N-acetyltransferase from Comamonadaceae: notes on a nanobody interface

The target is an N-acetyltransferase from Comamonadaceae, and the binder is a nanobody.
Target sequence: MREQLRMKRPSYWEMAIWHKNTLCGLVLGKPSQKRTRLYIEGIEGNPAQHPLKGKIIAIALIASEMYADSIGCDQVWLVEPDPLLLDTYKRAGYNLVLPNKLLKRVFRLKSFATKEL
Starting binder sequence: QVQLQESGGGLVQAGGSLRLSCAASEHLSSDYVVGWFRQAPGKEREFVAAIKLSGGTTYYADSVKGRFTISRDNAKRTQYLQMSSLKPEDTAVYYCAAALSDLVVTDSDDYFYWGQGTQVTVSS

Here is the predicted structure of the unmutated complex.
């Protein structure tokens, strides 16, 4: 999975989620052309049993938002998310842009809100 | 994940023609728009043309209207940009791109699938 994603998308940002020596999840995305947003095109959990089972989505979203902030994006956009996970994403603060196709979270308000973000 | 591959770029005299092709690695649903952007050295990437896969509606930048024609062969998952009456100012790297059609078709920030680009050089 990780190797195939890298081979098909060499310009993509990739993040691996490990517990000790076990690969538990993988996140694939890239910033938009004008860096207004980070597009997340895949979040994959290891289907085998591991200590982070059930937590991969939350970890992936937090890490993606931290990365997005670090590169100057103020939004994370989930492209074609798994419909079975829509409630999970909504509870994480994601809103629909296009039903079942595109979700986003805006984590900086315009105005003076967070120059330290 | 969708990969886009451009071909057909090259060197051409002013007034000449070229046809660019863009092939997709997977079928794109009718919810997508596919299009072309171009970028000259030191300039921002700019919109050229797009076609919605649902209904085939086309869009053109004012600078290319009447000279460029975008078309699509759904069976081959390939779009084409026929460029005619080429000018030196058309010189750029041309990128194929795809986005959901409900977004702004002229805004490069709304496109999330991109090809690697093909060079078009128009000599005077």
């Amino acid at each position: 999975m990780r190797e195939q994603l890298r081979m098909k998308r060499p310009s993509y940002w990739e993040m691996a989620i490990w517990h000790k020596n076990t690969l538990c999840g993988l996140v694939l995305g890239k910033p938009s052309q004008k860096r207004t947003r980070l597009y997340i095109e895949g979040i994959e959990g290891n289907p085998a049993q591991h200590p982070l089972k059930g937590k991969i989505i939350a970890i992936a979203l937090i890490a993606s938002e931290m990365y997005a902030d670090s590169i100057g994006c103020d939004q994370v956009w989930l492209v074609e998310p798994d419909p079975l996970l829509l409630d999970t994403y909504k509870r994480a603060g994601y809103n629909l842009v296009l039903p079942n196709k595109l979700l986003k979270r805006v984590f900086r308000l315009k105005s003076f809100a967070t120059k330290e973000l | 994940q969708v990969q886009l591959q451009e071909s057909g770029g090259g060197l051409v005299q002013a007034g000449g023609s070229l046809r660019l092709s863009c092939a997709a690695s997977e079928h794109l649903s009718s919810d997508y728009v596919v299009g072309w952007f171009r970028q000259a050295p030191g300039k921002e990437r700019e919109f050229v043309a797009a076609i919605k896969l649902s209904g085939g509606t086309t869009y053109y930048a004012d600078s290319v209207k009447g000279r460029f024609t975008i078309s699509r062969d759904n069976a081959k998952r390939t779009q084409y940009l026929q460029m005619s009456s080429l000018k030196p100012e058309d010189t750029a790297v041309y990128y194929c791109a795809a986005a959901l059609s409900d977004l702004v078709v002229t805004d490069s920030d709304d496109y999330f699938y991109w090809g690697q680009g093909t060079q078009v050089t128009v000599s005077s």
The structures and the changes in binding described here all come from a prediction model, and nothing has been tested in the lab.

The first mutant carries Phe112Lys. Residues are counted straight along each chain, which puts position 112 late in the binder's CDR3. In the starting design, the first incumbent, Phe112 packs against the target's Tyr39 and Val79, both on strands. If Phe112Lys is engineered into this binder, the target will find it a far looser partner, the model predicts. The model cannot place the mutant with confidence, so no new contacts can be read. A likely reason is that a charged lysine is a poor replacement for an aromatic ring against Tyr39 and Val79. The starting design stays the incumbent.

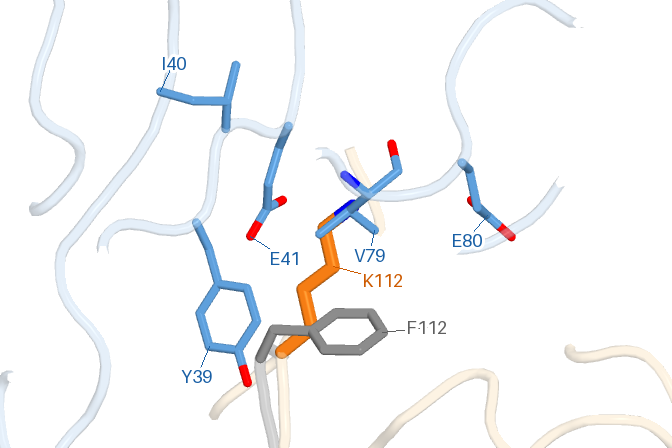
Close-up of Phe112Lys laid onto the earlier design's pose, with the old side chain in gray, the new one in orange and target residues, including Tyr39, Val79 and Glu80, in blue. These views use one predicted model apiece and draw its polar contacts as dashes; the text counts only contacts that most of the models share.

The next mutant tests Phe112Arg at the same CDR3 position, where the incumbent's phenylalanine covers target residues Tyr39 and Val79. The Phe112Arg variant's engagement with the target likely fades, and by a large margin. No trustworthy placement comes back, so arginine's own contacts are unknown. Arginine is longer than lysine and its head group is flatter, but it still brings a positive charge to a spot where the incumbent has a greasy ring, which probably explains the loss. The incumbent is unchanged.

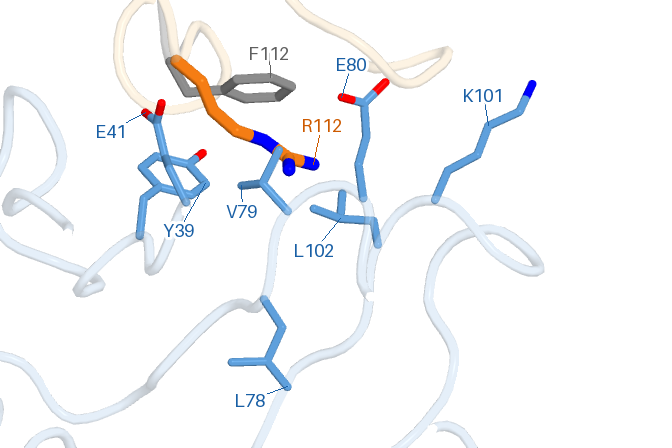
Close-up of Phe112Arg laid onto the earlier design's pose, with target residues including Tyr39, Val79, Glu80 and Lys101.

Four CDR3 substitutions come together in the next mutant: Leu103Thr, Ser108Asp, Asp109Asn and Asp110Asn. In the incumbent, Leu103 packs on the target's Leu102 and Ser108 on its Gln33. Asp109 hydrogen-bonds to Ser32, Thr36 and the backbone of Gln33 and Lys34, and forms a salt bridge with Arg37, as does Asp110. Incorporating the four will boost affinity, according to the prediction. Thr103 has no steady contact, while Asp108 gains a salt bridge with Lys34. Asn109 keeps the hydrogen bonds but not the salt bridge, and Asn110 hydrogen-bonds to Arg37. One possible reason is that the loop, crowded with acids, sheds some negative charge yet keeps its polar contacts, though no single substitution can be credited. All four are carried forward in the new incumbent.

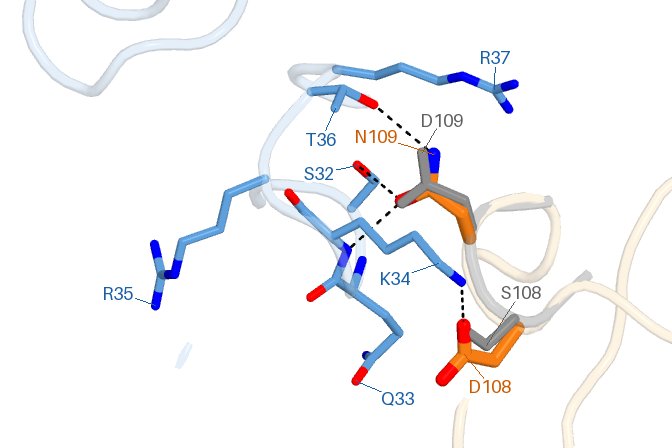
Close-up of Asp109Asn and Ser108Asp beside target residues Ser32 to Arg37.

The next mutant combines Asp102Pro, Asn110His, Tyr111Asn and Tyr113Asp, all in CDR3. In the incumbent, Asp102 packs on the target's Leu98, Asn110 hydrogen-bonds to Arg37, Tyr111 only grazes Tyr39, and Tyr113 packs on Glu41. Basically, this combination pushes predicted binding sharply downward. The model settles on no dependable pose, so the new contacts are unknown. An aspartate at 113 would sit near the target's own acidic Glu41, and that repulsion may contribute, but the four effects cannot be separated. None of these substitutions is kept.

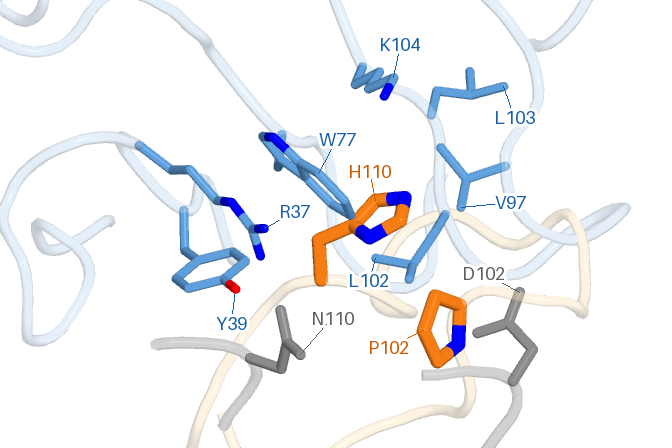
Close-up of Asn110His and Asp102Pro laid onto the earlier design's pose, with target residues including Arg37, Tyr39 and Leu102.

Next come Leu100Phe, Val104Leu, Asn109Asp and Asn110Asp, again all in CDR3. The incumbent's Leu100 packs on the target's Leu98, Lys101 and Leu102, while Val104 has no steady contact. Asn109 holds the Ser32 to Thr36 loop through hydrogen bonds, and Asn110 hydrogen-bonds to Arg37. This variant binds the target worse, probably. Yet several contacts look richer: Phe100 also reaches Glu80, Asp109 also packs on Thr36, and Asp110 forms a salt bridge with Arg37. Against that, Tyr32 no longer packs on Glu80, nor Asp102 on Leu98. Restoring two acids to the loop may cost more than the salt bridge returns, but the mixture leaves this open. The incumbent stands.

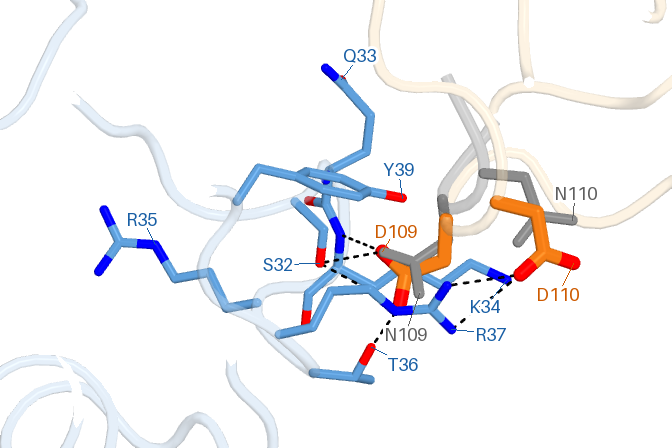
Close-up of Asn109Asp and Asn110Asp beside target residues including Ser32, Lys34, Thr36 and Arg37.

A single substitution follows, Asn110Asp. In the incumbent, Asn110 hydrogen-bonds to the target's Arg37, a strand residue. If Asn110Asp is engineered into this binder, the target will find it a much looser partner, the model predicts. The pose is too uncertain to show what Asp110 touches. The result is puzzling, since an acid should suit an arginine. Extra negative charge among the loop's other acids is a possible cause, but the contacts do not settle it. Asn110 stays.

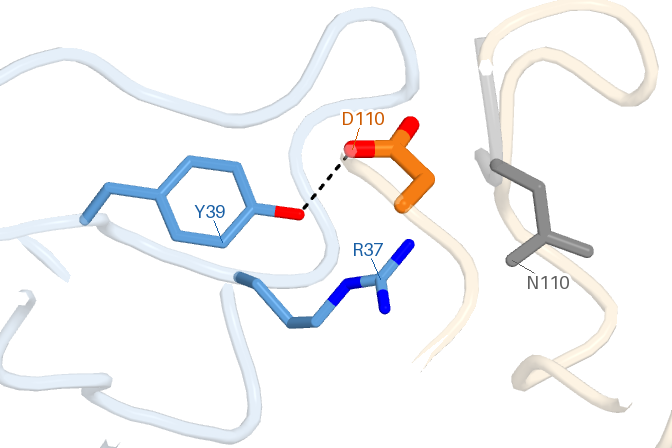
Close-up of Asn110Asp beside target residues Arg37 and Tyr39.

The next mutant is Leu100Val. Leu100, in the first half of CDR3, packs on the target's Leu98, Lys101 and Leu102, which lie along a strand. The Leu100Val variant's engagement with the target likely fades, and heavily. No reliable placement emerges for it. Valine is still greasy but shorter, so it probably fills less of the space over these residues. Leu100 remains in the incumbent.

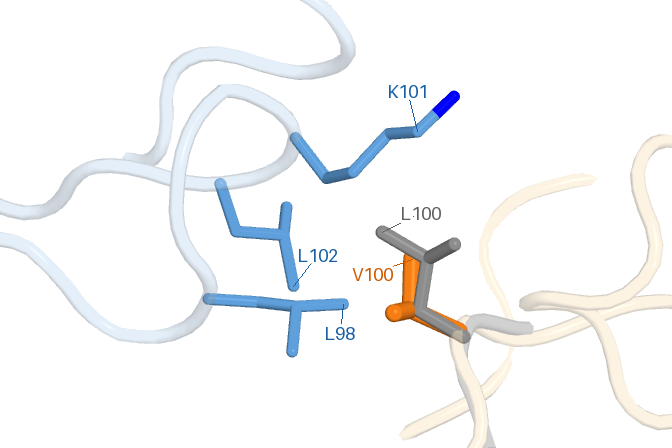
Close-up of Leu100Val laid onto the earlier design's pose, with target residues Leu98, Lys101 and Leu102.

Ser29Leu in CDR1 is then paired with Asp108Ser in CDR3. Ser29 has no steady contact with the target, while the incumbent's Asp108 packs on Gln33 and forms a salt bridge with Lys34. Incorporating both will reduce affinity severely, by the model's estimate. The binder cannot be positioned with confidence, so the new contacts stay hidden. Losing the charge pair with Lys34 and exposing a greasy leucine in CDR1 are both plausible causes, and this mutant cannot tell them apart. Neither substitution is kept.

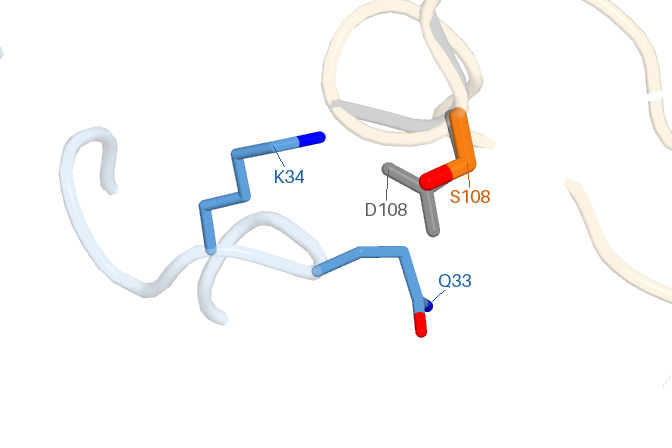
Close-up of Asp108Ser laid onto the earlier design's pose, with target residues Gln33 and Lys34.

Position 100 is next, with Leu100Ser. The incumbent's leucine still rests on the target's Leu98, Lys101 and Leu102. Basically, Leu100Ser pushes predicted binding far downward. The model offers no firm pose for the serine version. Serine is small and polar, so it likely gives up most of the greasy contact that leucine provides. The incumbent holds.

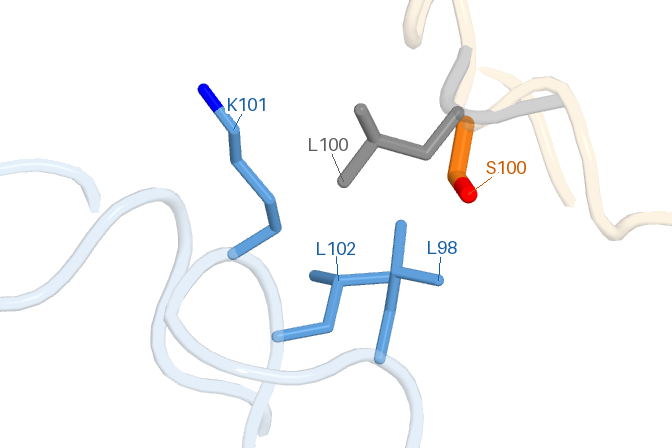
Close-up of Leu100Ser laid onto the earlier design's pose, with target residues Leu98, Lys101 and Leu102.

The next mutant joins Leu100Phe and Thr103Leu. Leu100 has the contacts just described, and Thr103 makes no steady contact with the target. The double variant binds the target better, probably. Phe100 keeps Leu98, Lys101 and Leu102 and adds Glu80, while Leu103 packs on Leu98. Elsewhere, Asp31 now packs on Lys101, Asp102 gains a salt bridge with Lys101, and Asn109 adds a backbone hydrogen bond to Arg37. Tyr32 stops packing on Glu80, and Phe112 loses a backbone hydrogen bond to Lys30. Two larger greasy side chains probably cover this strand more fully, though their shares cannot be divided. Both are carried forward.

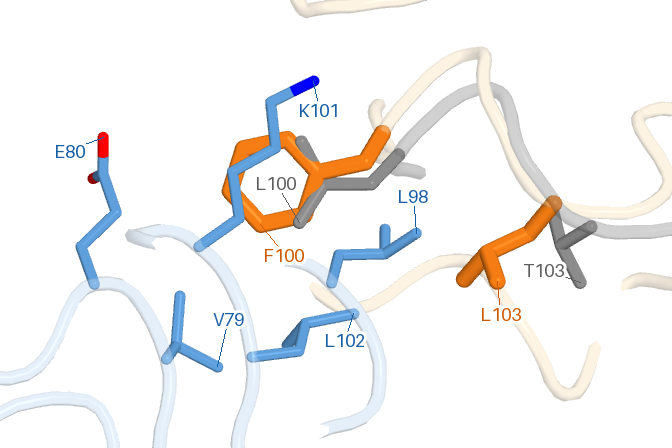
Close-up of Leu100Phe and Thr103Leu beside target residues Val79, Glu80, Leu98, Lys101 and Leu102.

Four substitutions follow: Asp31Glu in CDR1, with Asp102Ser, Asp107Gly and Tyr111Trp in CDR3. In the new incumbent, Asp31 and Asp102 both form salt bridges with the target's Lys101, Asp107 forms one with Lys34, and Tyr111 only brushes Tyr39. If this set is engineered into the binder, the target will find it a far looser partner, the model predicts. No confident arrangement is available to inspect. Serine and glycine remove two negative charges that face target lysines, which may explain part of the loss, but the substitutions are not tested separately. The incumbent is retained.

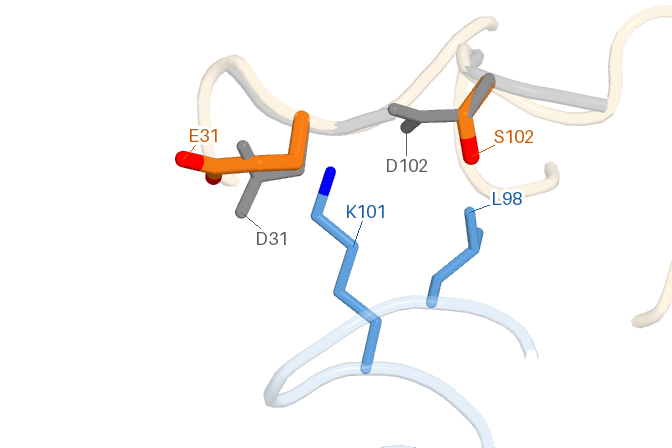
Close-up of Asp102Ser and Asp31Glu laid onto the earlier design's pose, with target residues Leu98 and Lys101.

The next mutant has one substitution, Asn109Tyr. The side chain of Asn109 hydrogen-bonds to the target's Ser32 and Thr36 and to the backbone of Gln33 and Lys34. It also packs on Lys34, and its own backbone bonds to Arg37 and Tyr39. The Asn109Tyr variant's engagement with the target likely fades, and the drop is large. Its pose is unresolved. Tyrosine is much bulkier than asparagine and probably cannot take its place among so many close polar contacts. Asn109 stays.

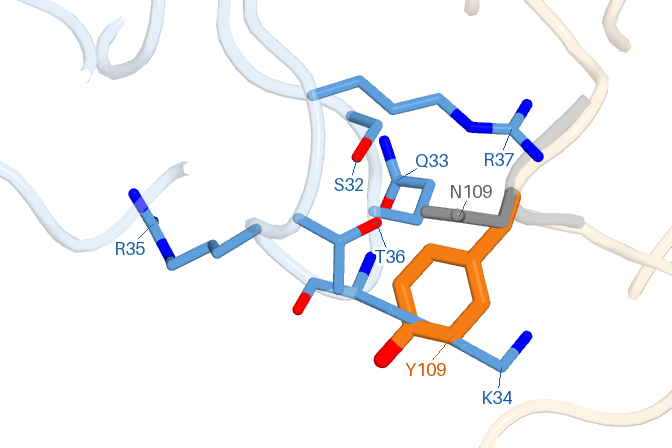
Close-up of Asn109Tyr laid onto the earlier design's pose, with target residues Ser32 to Arg37.

Asp108Ser now comes alone, on an incumbent that carries Phe100 and Leu103. Asp108 packs on the target's Gln33 and forms a salt bridge with Lys34. Incorporating Asp108Ser will boost affinity, the model predicts. Ser108 still packs on Gln33 but gives up the salt bridge, and the binder's framework residue Arg45 now packs on Gln33 too. Asp107 still pairs with Lys34, so the second acid may have been surplus charge in a crowded loop. The earlier failure with Ser29Leu therefore may owe more to the leucine, though the backgrounds differ. Ser108 is carried forward.

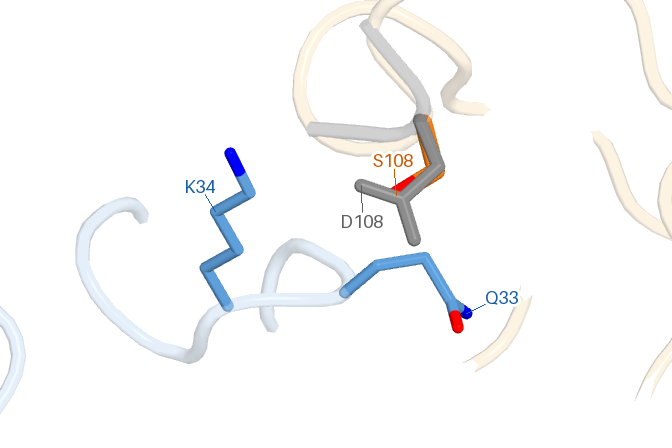
Close-up of Asp108Ser beside target residues Gln33 and Lys34.

The next mutant is Tyr113Phe, at the end of CDR3. Tyr113 packs on the target's Glu41, a strand residue. Basically, Tyr113Phe pushes predicted binding far downward. The binder's pose shifts, Phe113 packs on Lys110 instead, and Arg45 loses its packing on Gln33. The substitution removes only a hydroxyl, so that polar group presumably matters, but the listed contacts show no hydrogen bond from it and do not fully explain so large a drop. Tyr113 stays.

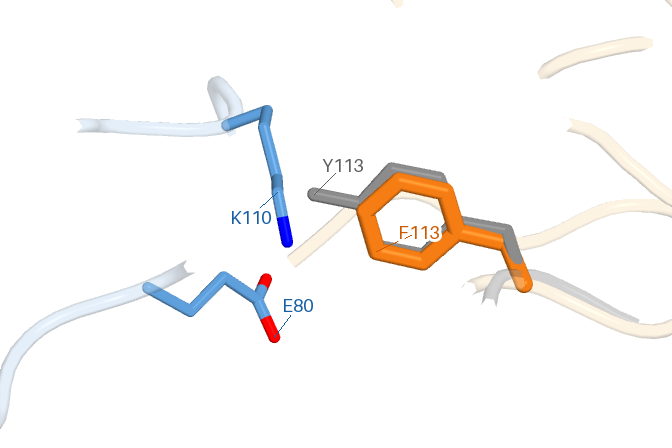
Close-up of Tyr113Phe with the old binder laid onto the new pose, and target residues Glu80 and Lys110.

Asp31Tyr, Phe100Gln, Asp107Tyr and Tyr113Arg come next as a set. In the incumbent, Asp31 pairs with the target's Lys101, Phe100 packs on Glu80, Leu98, Lys101 and Leu102, Asp107 pairs with Lys34, and Tyr113 packs on Glu41. This variant binds the target much worse, probably. The model gives no usable view of the new side chains. Two acids facing lysines are gone and a polar glutamine replaces the aromatic ring at 100, so several losses may add up. The incumbent is unchanged.

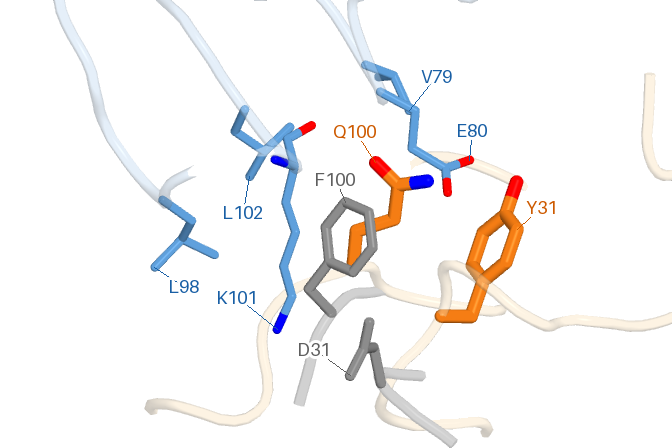
Close-up of Phe100Gln and Asp31Tyr laid onto the earlier design's pose, with target residues including Glu80, Leu98 and Lys101.

Another mutant combines Val33Thr in CDR1 with Phe100Leu, Asn109Asp and Asn110Asp in CDR3. Val33 has no steady contact with the target. Phe100 covers the Leu98 to Leu102 strand, Asn109 holds the Ser32 to Thr36 loop, and Asn110 hydrogen-bonds to Arg37. If these four are engineered into the binder, the target will find it a much looser partner, the model predicts. Its contacts cannot be read with confidence. A smaller side chain at 100 and two added acids are both plausible causes, but they are not separated here. None is adopted.

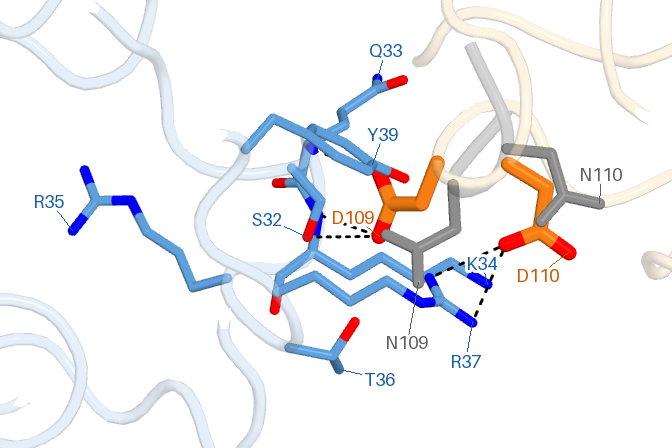
Close-up of Asn109Asp and Asn110Asp beside target residues including Ser32, Lys34, Thr36, Arg37 and Tyr39.

The incumbent after Asp108Ser is therefore the best design overall, predicted to bind far better than the start. Positions 103 and 108 have returned to their original leucine and serine, so it differs from the start only by Leu100Phe, Asp109Asn and Asp110Asn.
Final binder sequence: QVQLQESGGGLVQAGGSLRLSCAASEHLSSDYVVGWFRQAPGKEREFVAAIKLSGGTTYYADSVKGRFTISRDNAKRTQYLQMSSLKPEDTAVYYCAAAFSDLVVTDSNNYFYWGQGTQVTVSS

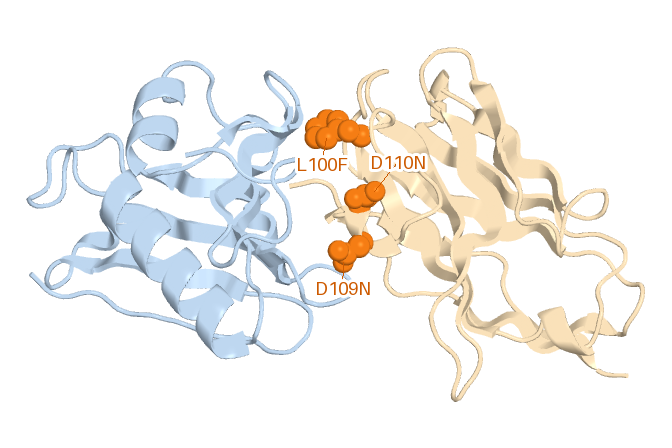
The whole final complex, with the target in pale blue, the binder in pale orange and the side chains that differ from the start as orange spheres.

What this target wants, as far as the predictions show, is a CDR3 that is greasy at both ends of its contact and polar in between. Position 100 favors a large greasy side chain over the target's Leu98, Lys101 and Leu102. Valine and serine each fail there alone, and phenylalanine is in the best design, though it was never tested by itself. Leucine at 103 adds contact with Leu98, but its gain arrives together with Phe100. Position 112 calls for an aromatic against Tyr39 and Val79, and both positive charges tried there fail badly. Tyr113 is best left alone, since even phenylalanine is predicted to be costly.

In the middle, asparagine suits 109, where its side chain bonds with the Ser32 to Thr36 loop and tyrosine fails. Asparagine also suits 110 beside Arg37, where aspartate alone is predicted to be much worse despite the favorable charge. Acids still look useful at 31 and 102 facing Lys101, and at 107 facing Lys34, although their replacements were tried only in groups. More acid is not always better: at 108, serine is favored over aspartate in the later background. The predictions therefore favor keeping the acids that face lysines, avoiding extra ones in the same loop, and avoiding small or polar side chains at 100 and charged ones at 112.